# Redesigning a nanobody against YhcF, one mutant at a time

The target is the DNA-binding transcriptional regulator YhcF, a GntR-family protein from Dysgonomonas, possibly shown here as a single domain.

Target sequence: MEFHKNKPIYLQIVDVISQKIVTKEWREETKIPTVKELAKELEVNHNTLMRSLELLQSEDVLMSKRGVGLFLTKDSYKNALDLMRRSFYENQVPEFFSTMNSLKITLGELIDLYKTNKRVSETSLI

Starting nanobody, numbered sequentially along the chain: QVQLVESGGGLVQAEGSLRLSCLVSGDVPIYASRGWYRQAPGKQREFVARIYSYGDTEYADSVRGRFTISKDNSKKTLYLQMGSLQPEDTAVYYCRLLSSSSYWGQGTQVTVSS

Structure prediction before any mutation:
């Protein structure tokens, strides 16, 4: 997989894993692939992957079962979503606001656009 | 910068009810999750309830159905409504706010008499 240069690789691995959880590719309380399997699949260094997995354990997204491997916790979806939301607000939102300022985009324009897109989305579900 | 102040603890009879409050002050990110933990004498601090920034809630199995977590953003207050209290619920209850950092209140004592 390709990685961006302006963010530590281990945090990008956290994003990829969190995305698998919030999209339900990986389900709560199931075993994840081994470190060897994940490192091969993601084409990343073993030590970098271990750093990412340690962060996910500290966030109660993953847990270790001795002699078996790493599992998603029962709250892994909720905690992964929480982690991704924190990252979005801390990293992406400030960059978006900077772009809005550079393009002279007003909050009012975004509110109107959001309301239009929301109405179309809800109508399309009929 | 972020400060958490719990209140509403006290002595209550078994099967009684109590409402804990946690006033949050300072610059609180809108994405912060909030929760309640408790610590009984001689035991480790344990999870009680959490409300995520996106509105979902989670409860420890021991309190599910008896306790309700809620928040009032206009008052910057987190609540724990505790019903059907039992002596095993006796503990110091702590409010927690989790963002990029973890913040804790000083705790409030809840004592349930038989």
């Amino acid at each position: 997989m390709e990685f961006h240069k302006n963010k530590p690789i281990y945090l990008q691995i956290v994003d990829v894993i969190s995305q698998k959880i919030v999209t339900k590719e990986w389900r709560e309380e199931t075993k994840i692939p081994t470190v060897k399997e994940l490192a091969k699949e993601l084409e990343v260094n073993h030590n970098t992957l271990m750093r990412s997995l340690e962060l996910l354990q500290s966030e109660d997204v993953l847990m270790s079962k001795r002699g078996v491997g790493l599992f998603l916790t029962k709250d892994s979806y909720k905690n992964a979503l929480d982690l991704m939301r924190r990252s979005f607000y801390e990293n992406q939102v400030p960059e978006f606001f900077s772009t809005m300022n550079s393009l002279k985009i007003t909050l009012g324009e975004l509110i109107d656009l959001y309301k239009t897109n929301k109405r179309v989305s809800e109508t399309s579900l009929i | 910068q972020v400060q958490l102040v719990e209140s509403g603890g006290g002595l209550v009879q078994a099967e009684g009810s109590l409402r804990l409050s946690c006033l949050v002050s300072g610059d609180v990110p809108i994405y912060a999750s909030r929760g309640w933990y408790r610590q009984a004498p001689g035991k480790q601090r344990e999870f009680v309830a959490r409300i995520y920034s996106y509105g979902d809630t989670e409860y420890a199995d021991s309190v599910r159905g008896r306790f309700t977590i809620s928040k009032d953003n206009s008052k910057k207050t987190l609540y724990l409504q505790m019903g059907s209290l039992q002596p095993e619920d006796t503990a110091v209850y702590y409010c927690r706010l989790l963002s990029s950092s973890s913040y804790w209140g000083q705790g409030t004592q809840v004592t349930v008499s038989s």

Everything that follows, structures and outcomes alike, is computed from predicted models of the binding interface; nothing here is measured.

1. The first mutant is Y31N, which puts asparagine in place of Tyr31 in CDR1. Taken alone, the Y31N variant may well bind the target much less tightly than the best design so far, which is still the starting nanobody. In that design, Tyr31 lies against the target's Arg86, Tyr89 and Glu90, and also hydrogen-bonds to Glu90. With Asn31, the model settles on no reliable placement, so no replacement contacts can be read. A likely reason is that asparagine is polar but small, and has no aromatic ring to cover that helical surface. The edit is dropped.

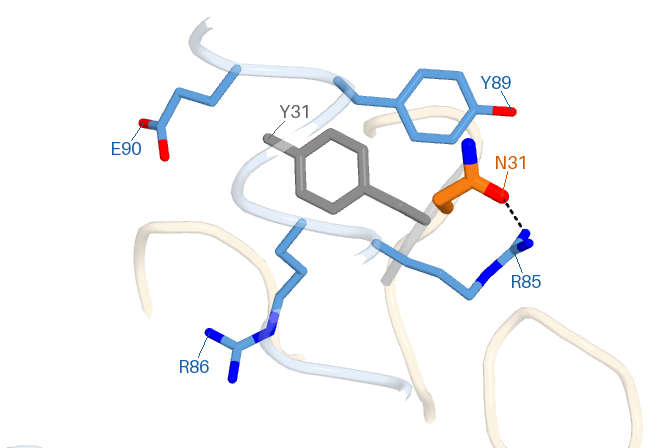
Close-up of Y31N, with the old side chain in gray, the new one in orange and the target's Arg85, Arg86, Tyr89 and Glu90 in blue. Dashes in these pictures mark polar contacts in a single prediction; some don't hold up in repeat predictions, and the text doesn't count them.

2. Next comes Y54G, in CDR2. Swapped into the best design so far, the Y54G change is predicted to impair binding to the target severely. Tyr54 contacts the target's Leu81, Asp82 and Arg85, and its side chain hydrogen-bonds to the backbone of Lys78. Glycine has no side chain with which to do any of this, which probably explains the loss. The modelled position of the mutant is itself uncertain. Tyr54 stays.

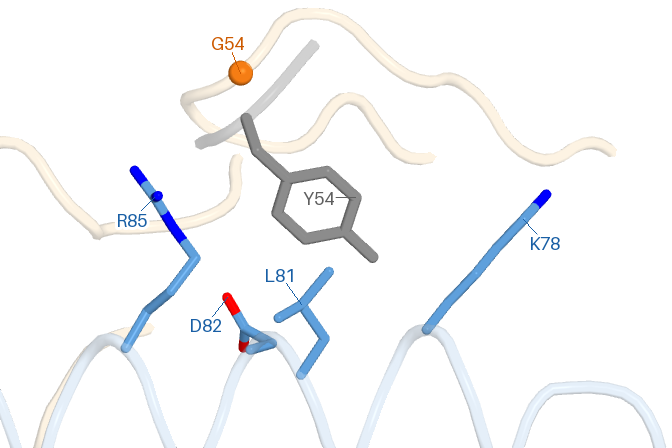
Close-up of Y54G, laid onto the earlier design's pose, with the target's Lys78, Leu81, Asp82 and Arg85.

3. The third mutant is a double, S99Q + S100R, both in CDR3. S99Q + S100R binding outlook: likely neutral, by prediction. Before the edits, the backbone of Ser99 hydrogen-bonds to the target's Arg86, while Ser100 only grazes Glu90. Afterwards, Gln99 has just a slight contact with Arg86, but Arg100 forms a salt bridge with Glu90, and the binder's unchanged Ser33 picks up a hydrogen bond to Asp82. Perhaps the gains and the loss roughly cancel; since the edits arrive together, their separate effects stay unknown. Neither is carried forward.

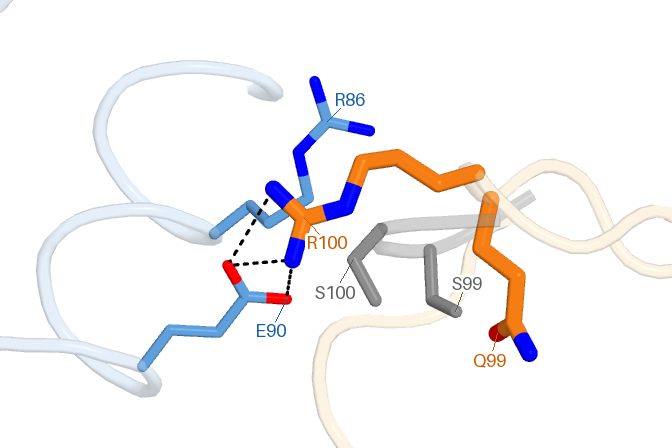
Close-up of S99Q + S100R, with the target's Arg86 and Glu90.

4. Now Y31I + S100R, pairing a CDR1 edit with the arginine we have just met. Following Y31I + S100R, the target is predicted to be bound worse than by the best design so far. Isoleucine is greasy and fairly bulky, but it lacks both the aromatic ring and the hydroxyl that Tyr31 presents to Arg86, Tyr89 and Glu90 on the target. Neither new side chain has a dependable modelled position, so even the Arg100 salt bridge can't be counted on here. S100R came through without harm alongside S99Q, which makes Y31I the likelier culprit, though no mutant tests it alone. Both edits are set aside.

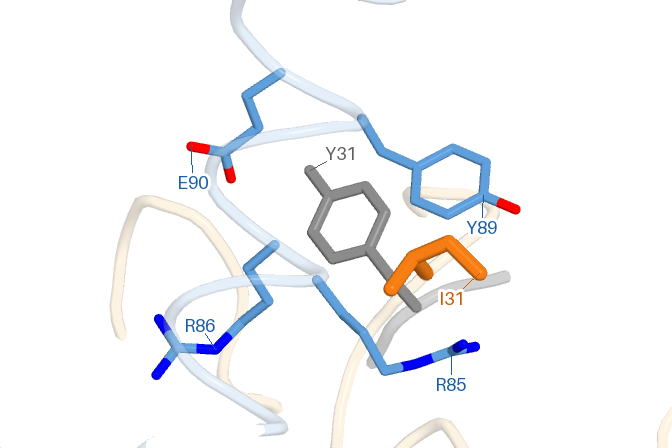
Close-up of Y31I, with the target's Arg85, Arg86, Tyr89 and Glu90.

5. Back to CDR2 for Y54I. As long as Y54I is included, the binder is expected to track the best design so far closely. Ile54 keeps contact with the target's Arg85 but loses Leu81, Asp82 and the hydrogen bond to the backbone of Lys78. Elsewhere, the binder's Ser100 now rests against Glu90. Compare this with glycine at the same position: a reasonable inference is that some side-chain bulk matters here, even without tyrosine's polar group. With no predicted gain, the design keeps Tyr54.

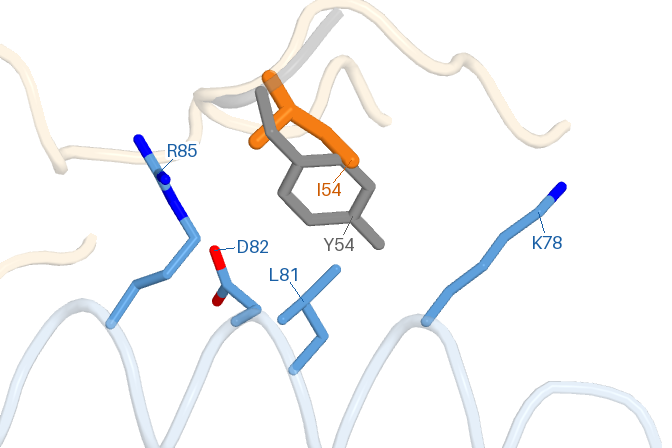
Close-up of Y54I, with the target's Lys78, Leu81, Asp82 and Arg85.

6. The next mutant is L98R, in CDR3. Taken alone, the L98R variant may well bind the target more tightly than the best design so far, according to the prediction. Leu98 has no steady contact with the target. Arg98 forms a salt bridge with Glu59 and also lies against Arg86, although that places two positive charges close together. The attraction to Glu59 plausibly outweighs the repulsion from Arg86. L98R is carried forward, so every mutant from here on starts with Arg98.

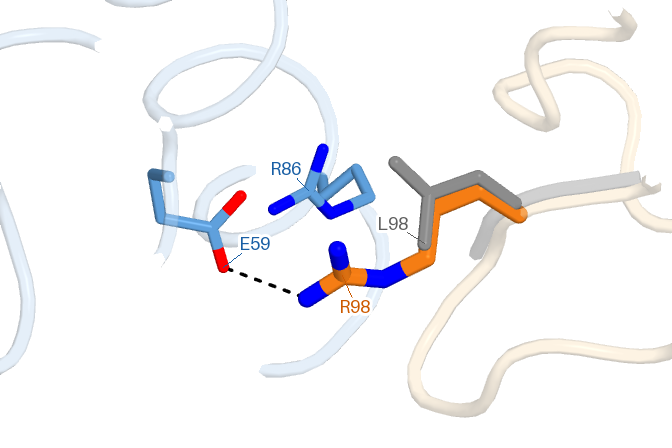
Close-up of L98R, with the target's Glu59 and Arg86.

7. Y52W exchanges one aromatic residue for another in CDR2. Swapped into the best design so far, the Y52W change is predicted to impair binding to the target badly. Tyr52 touches the target's Lys78, Asn79 and Asp82, and hydrogen-bonds to Asn79. Trp52 is still aromatic, but it is larger and has no hydroxyl, so it may neither fit the space nor replace that bond. The model offers no trustworthy pose to show which matters more. Tyr52 remains.

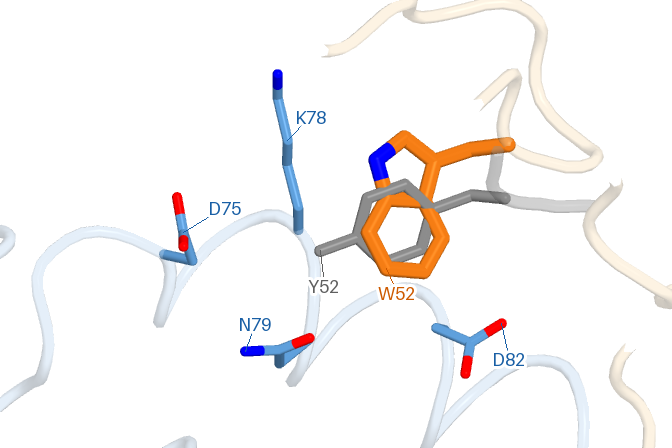
Close-up of Y52W, with the target's Asp75, Lys78, Asn79 and Asp82.

8. Y31D returns to CDR1 with an acidic side chain. Y31D binding outlook: likely strongly negative, again by prediction. Tyr31's contacts with Arg86, Tyr89 and Glu90 are as before, and no stable arrangement emerges for Asp31. One might hope for attraction to Arg86, but aspartate is small, has no ring, and would bring a negative charge towards Glu90. As with asparagine and isoleucine, what tyrosine offers here seems hard to replace. The edit is discarded.

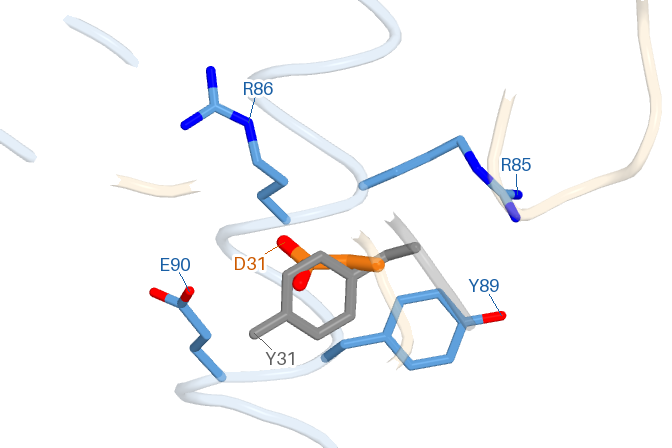
Close-up of Y31D, with the target's Arg85, Arg86, Tyr89 and Glu90.

9. R98D reverses the charge at the CDR3 position changed earlier. Following R98D, the target is predicted to be bound far worse than by the best design so far. Arg98 pairs with the target's Glu59; Asp98 would set a negative charge against a negative one. That is the probable reason, even though aspartate might in principle suit neighbouring Arg86. The model gives no firm position for the new residue. Arg98 is kept.

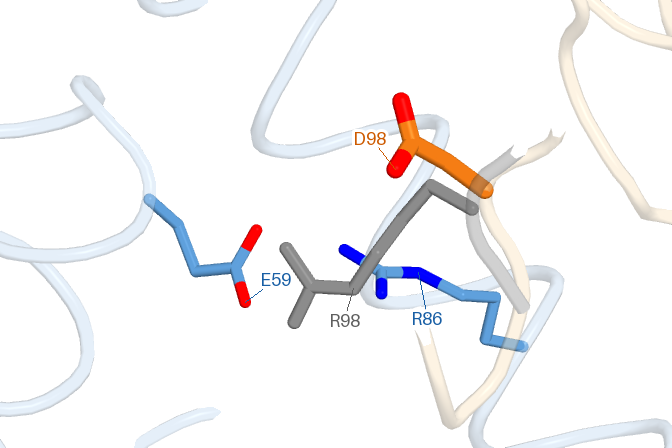
Close-up of R98D, with the target's Glu59 and Arg86.

10. S33P + D56E combines a CDR1 edit with a CDR2 edit. As long as S33P + D56E is included, the binder is predicted to underperform the best design so far by a wide margin. The contacts at stake look minor: Ser33 only brushes the target's Asp82, and Asp56 only brushes Lys78. D56E preserves the negative charge, whereas proline is rigid and could disturb the loop, so S33P is the first suspect. This mutant can't prove it, and the modelled pose is too uncertain to help. Neither edit is kept.

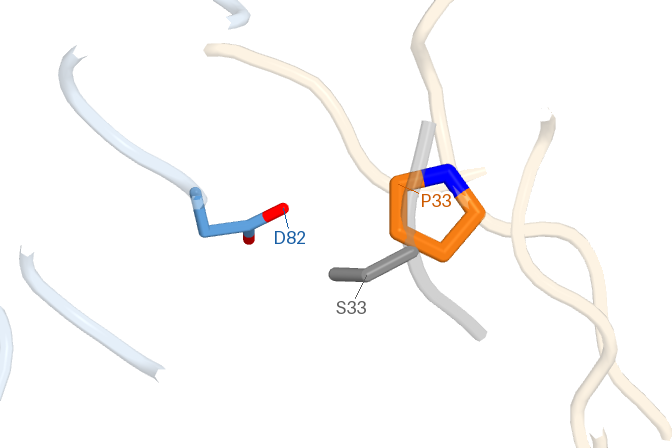
Close-up of S33P, with the target's Asp82.

11. S33L + R50Q also joins CDR1 to CDR2. Taken together, these edits may well leave the binder holding the target much less tightly than the best design so far. Ser33 sits lightly by Asp82, and Arg50 lightly by Asn79. Leucine would place a nonpolar side chain near an acid, while glutamine gives up arginine's positive charge; either could plausibly hurt. The contacts are too slight to explain so large a predicted drop, and the new pose is unreliable. Ser33 and Arg50 both stay.

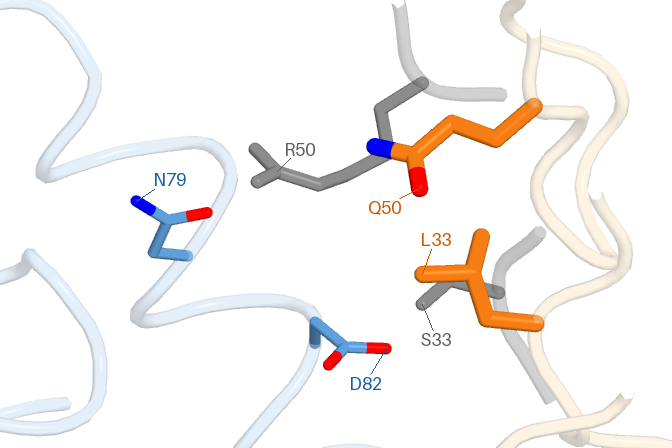
Close-up of S33L + R50Q, with the target's Asn79 and Asp82.

12. Y54W brings a larger aromatic ring to CDR2. Swapped into the best design so far, the Y54W change is predicted to boost binding to the target. Trp54 covers Lys78, Leu81, Asp82 and Arg85, although tyrosine's hydrogen bond to the Lys78 backbone is gone. Around it, Ser33 gains a hydrogen bond to Asp82, Arg50 a salt bridge with Asp60, and Asp56 a salt bridge with Lys78, while the backbone hydrogen bond from Thr57 to Lys78 disappears. The broader aromatic surface probably helps, along with these neighbouring gains. Y54W joins L98R in the best design so far.

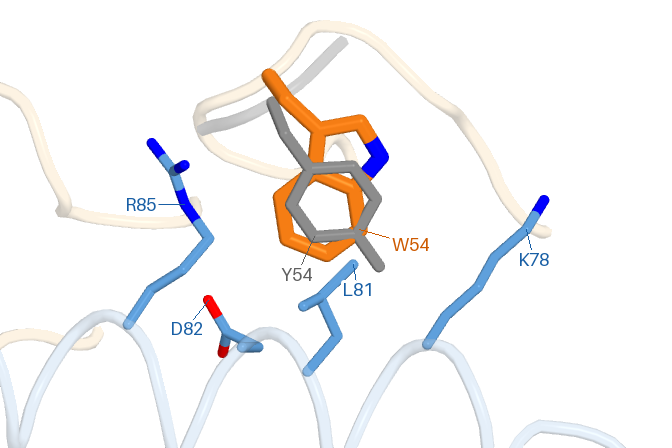
Close-up of Y54W, with the target's Lys78, Leu81, Asp82 and Arg85.

13. D56E + E58S changes two acidic CDR2 residues at once. D56E + E58S binding outlook: likely positive, by prediction. Asp56 and Glu58 both had salt bridges with the target's Lys78, and both are lost, as is Arg50's with Asp60. Glu56 still touches Lys78, Ser58 still touches Asp75, and Thr57 regains its backbone hydrogen bond to Lys78. Glu58 had also sat close to Asp75, negative beside negative, so relief from that repulsion may be what pays. The pair can't be split, but D56E clearly need not be harmful, which deepens the suspicion about S33P. Both edits are carried forward.

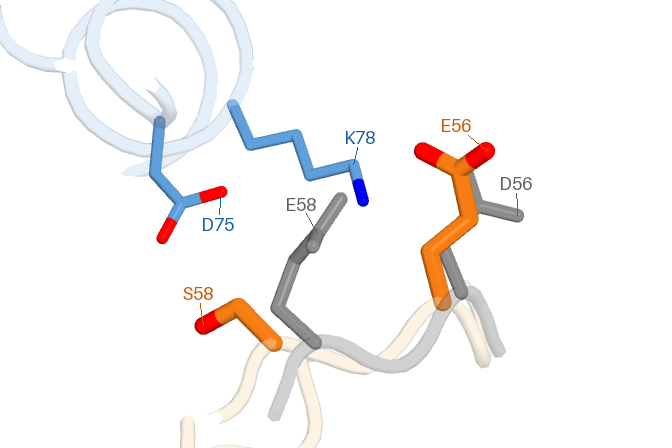
Close-up of D56E + E58S, with the target's Asp75 and Lys78.

14. W54L + R98S alters two positions already changed, one in CDR2 and one in CDR3. Following W54L + R98S, the target is predicted to be bound far worse than by the best design so far. Leu54 holds on to Arg85 but loses Lys78, Leu81 and Asp82. Ser98 loses the salt bridge with Glu59 and makes only a faint contact with Arg86. Ser33's hydrogen bond to Asp82 goes too. Losing aromatic cover and a charge pair together is a sensible explanation, but the shares can't be separated. Trp54 and Arg98 stay.

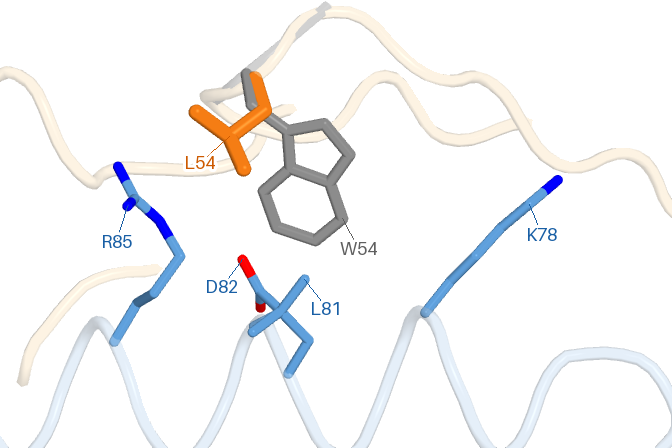
Close-up of W54L, with the target's Lys78, Leu81, Asp82 and Arg85.

15. S53A trims a single hydroxyl from CDR2. As long as S53A is included, the binder is expected to track the best design so far closely. Ser53 hydrogen-bonds to the target's Arg85; Ala53 can't, and keeps only marginal contact. That bond apparently contributes little in the prediction, perhaps because Trp54 also covers Arg85. Serine is retained.

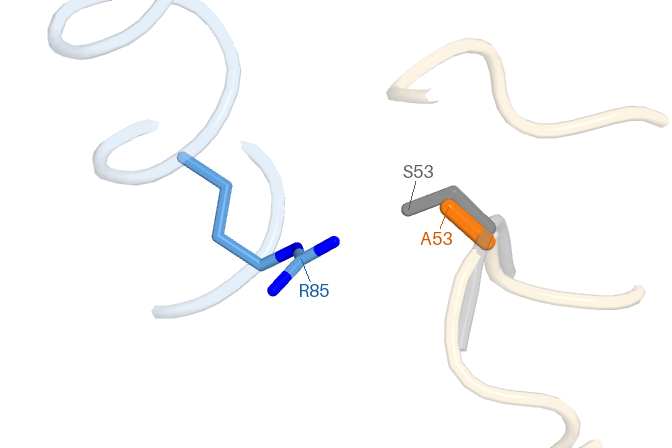
Close-up of S53A, with the target's Arg85.

16. S58I tests a greasy side chain in CDR2. Taken alone, the S58I variant may well bind the target less tightly than the best design so far, the prediction suggests. Ile58 still meets Asp75 and adds contact with Lys78. Yet Tyr52 loses its packing against Asn79, and Thr57 its backbone hydrogen bond to Lys78. A nonpolar side chain is probably a poor match for this charged patch. Ser58 stays.

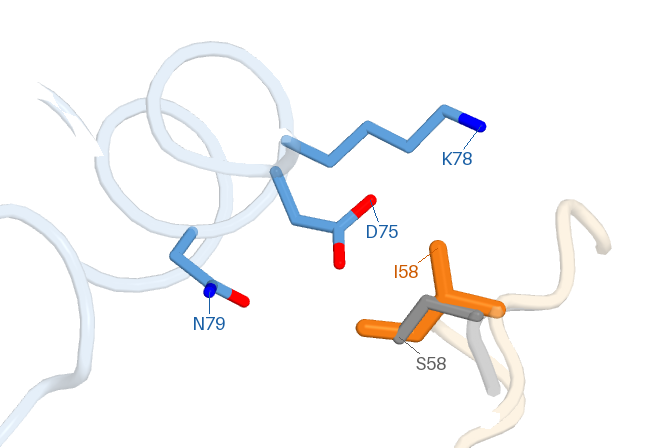
Close-up of S58I, with the target's Asp75, Lys78 and Asn79.

17. Y59D is also in CDR2. Swapped into the best design so far, the Y59D change is not expected to alter binding to the target. The contact here is a hydrogen bond from the binder's backbone to the target's Lys74, and it is present with either residue. Since the side chain isn't seen touching the target, its identity plausibly matters little. Tyr59 is kept.

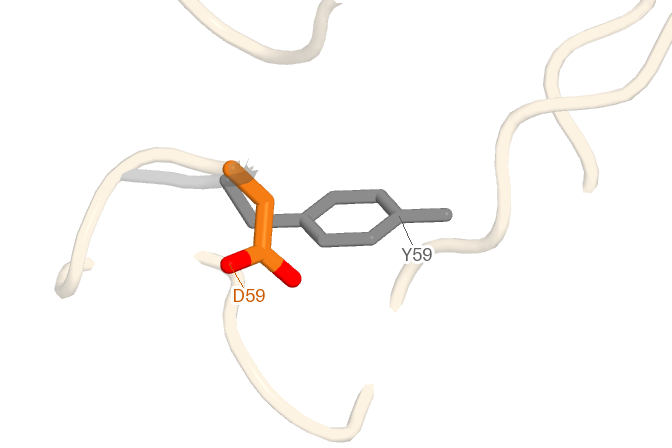
Close-up of Y59D, where no target residue is close enough to be drawn.

The best design overall therefore carries L98R, Y54W, D56E and E58S, and is predicted to bind far better than the starting nanobody.

Final nanobody sequence: QVQLVESGGGLVQAEGSLRLSCLVSGDVPIYASRGWYRQAPGKQREFVARIYSWGETSYADSVRGRFTISKDNSKKTLYLQMGSLQPEDTAVYYCRLRSSSSYWGQGTQVTVSS

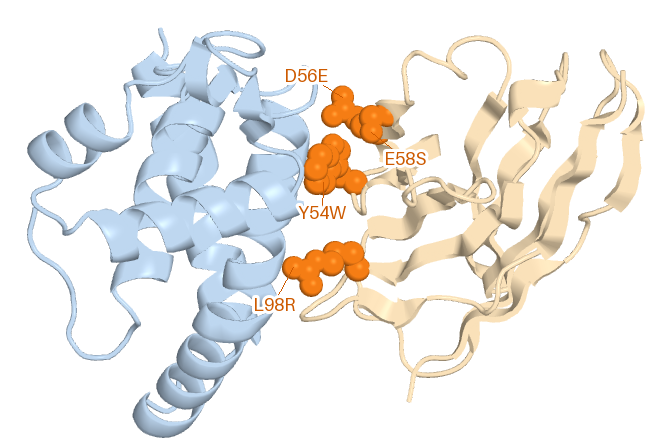
The whole final complex, with the target in pale blue, the binder in pale orange and the side chains that differ from the start as orange spheres.

So what does this target want from a binder? The predictions favor aromatic side chains at three positions. Tyr31 should face Arg86, Tyr89 and Glu90: asparagine and aspartate both fare far worse, and isoleucine does worse in a pair. Tyr52 should stay tyrosine beside Lys78, Asn79 and Asp82, since even tryptophan is predicted to fail. Position 54 prefers tryptophan, spread over Lys78, Leu81, Asp82 and Arg85; tyrosine and isoleucine are serviceable in the earlier design, while glycine is not.

Position 98 favors a positive charge facing Glu59, and a negative one there should be avoided. Near Asp75, position 58 seems to suit a small polar residue: isoleucine is predicted to be worse, and glutamate was replaced to advantage, though only together with D56E. Keep Ser33 and Arg50 as they are, because the mutants changing them fare badly, even if paired edits blur the blame. Positions 53 and 59 look tolerant of the single changes tried.

The broader lesson is to match aromatic surface and charge to the target's helix, and not simply to count salt bridges: one predicted improvement came while several were lost.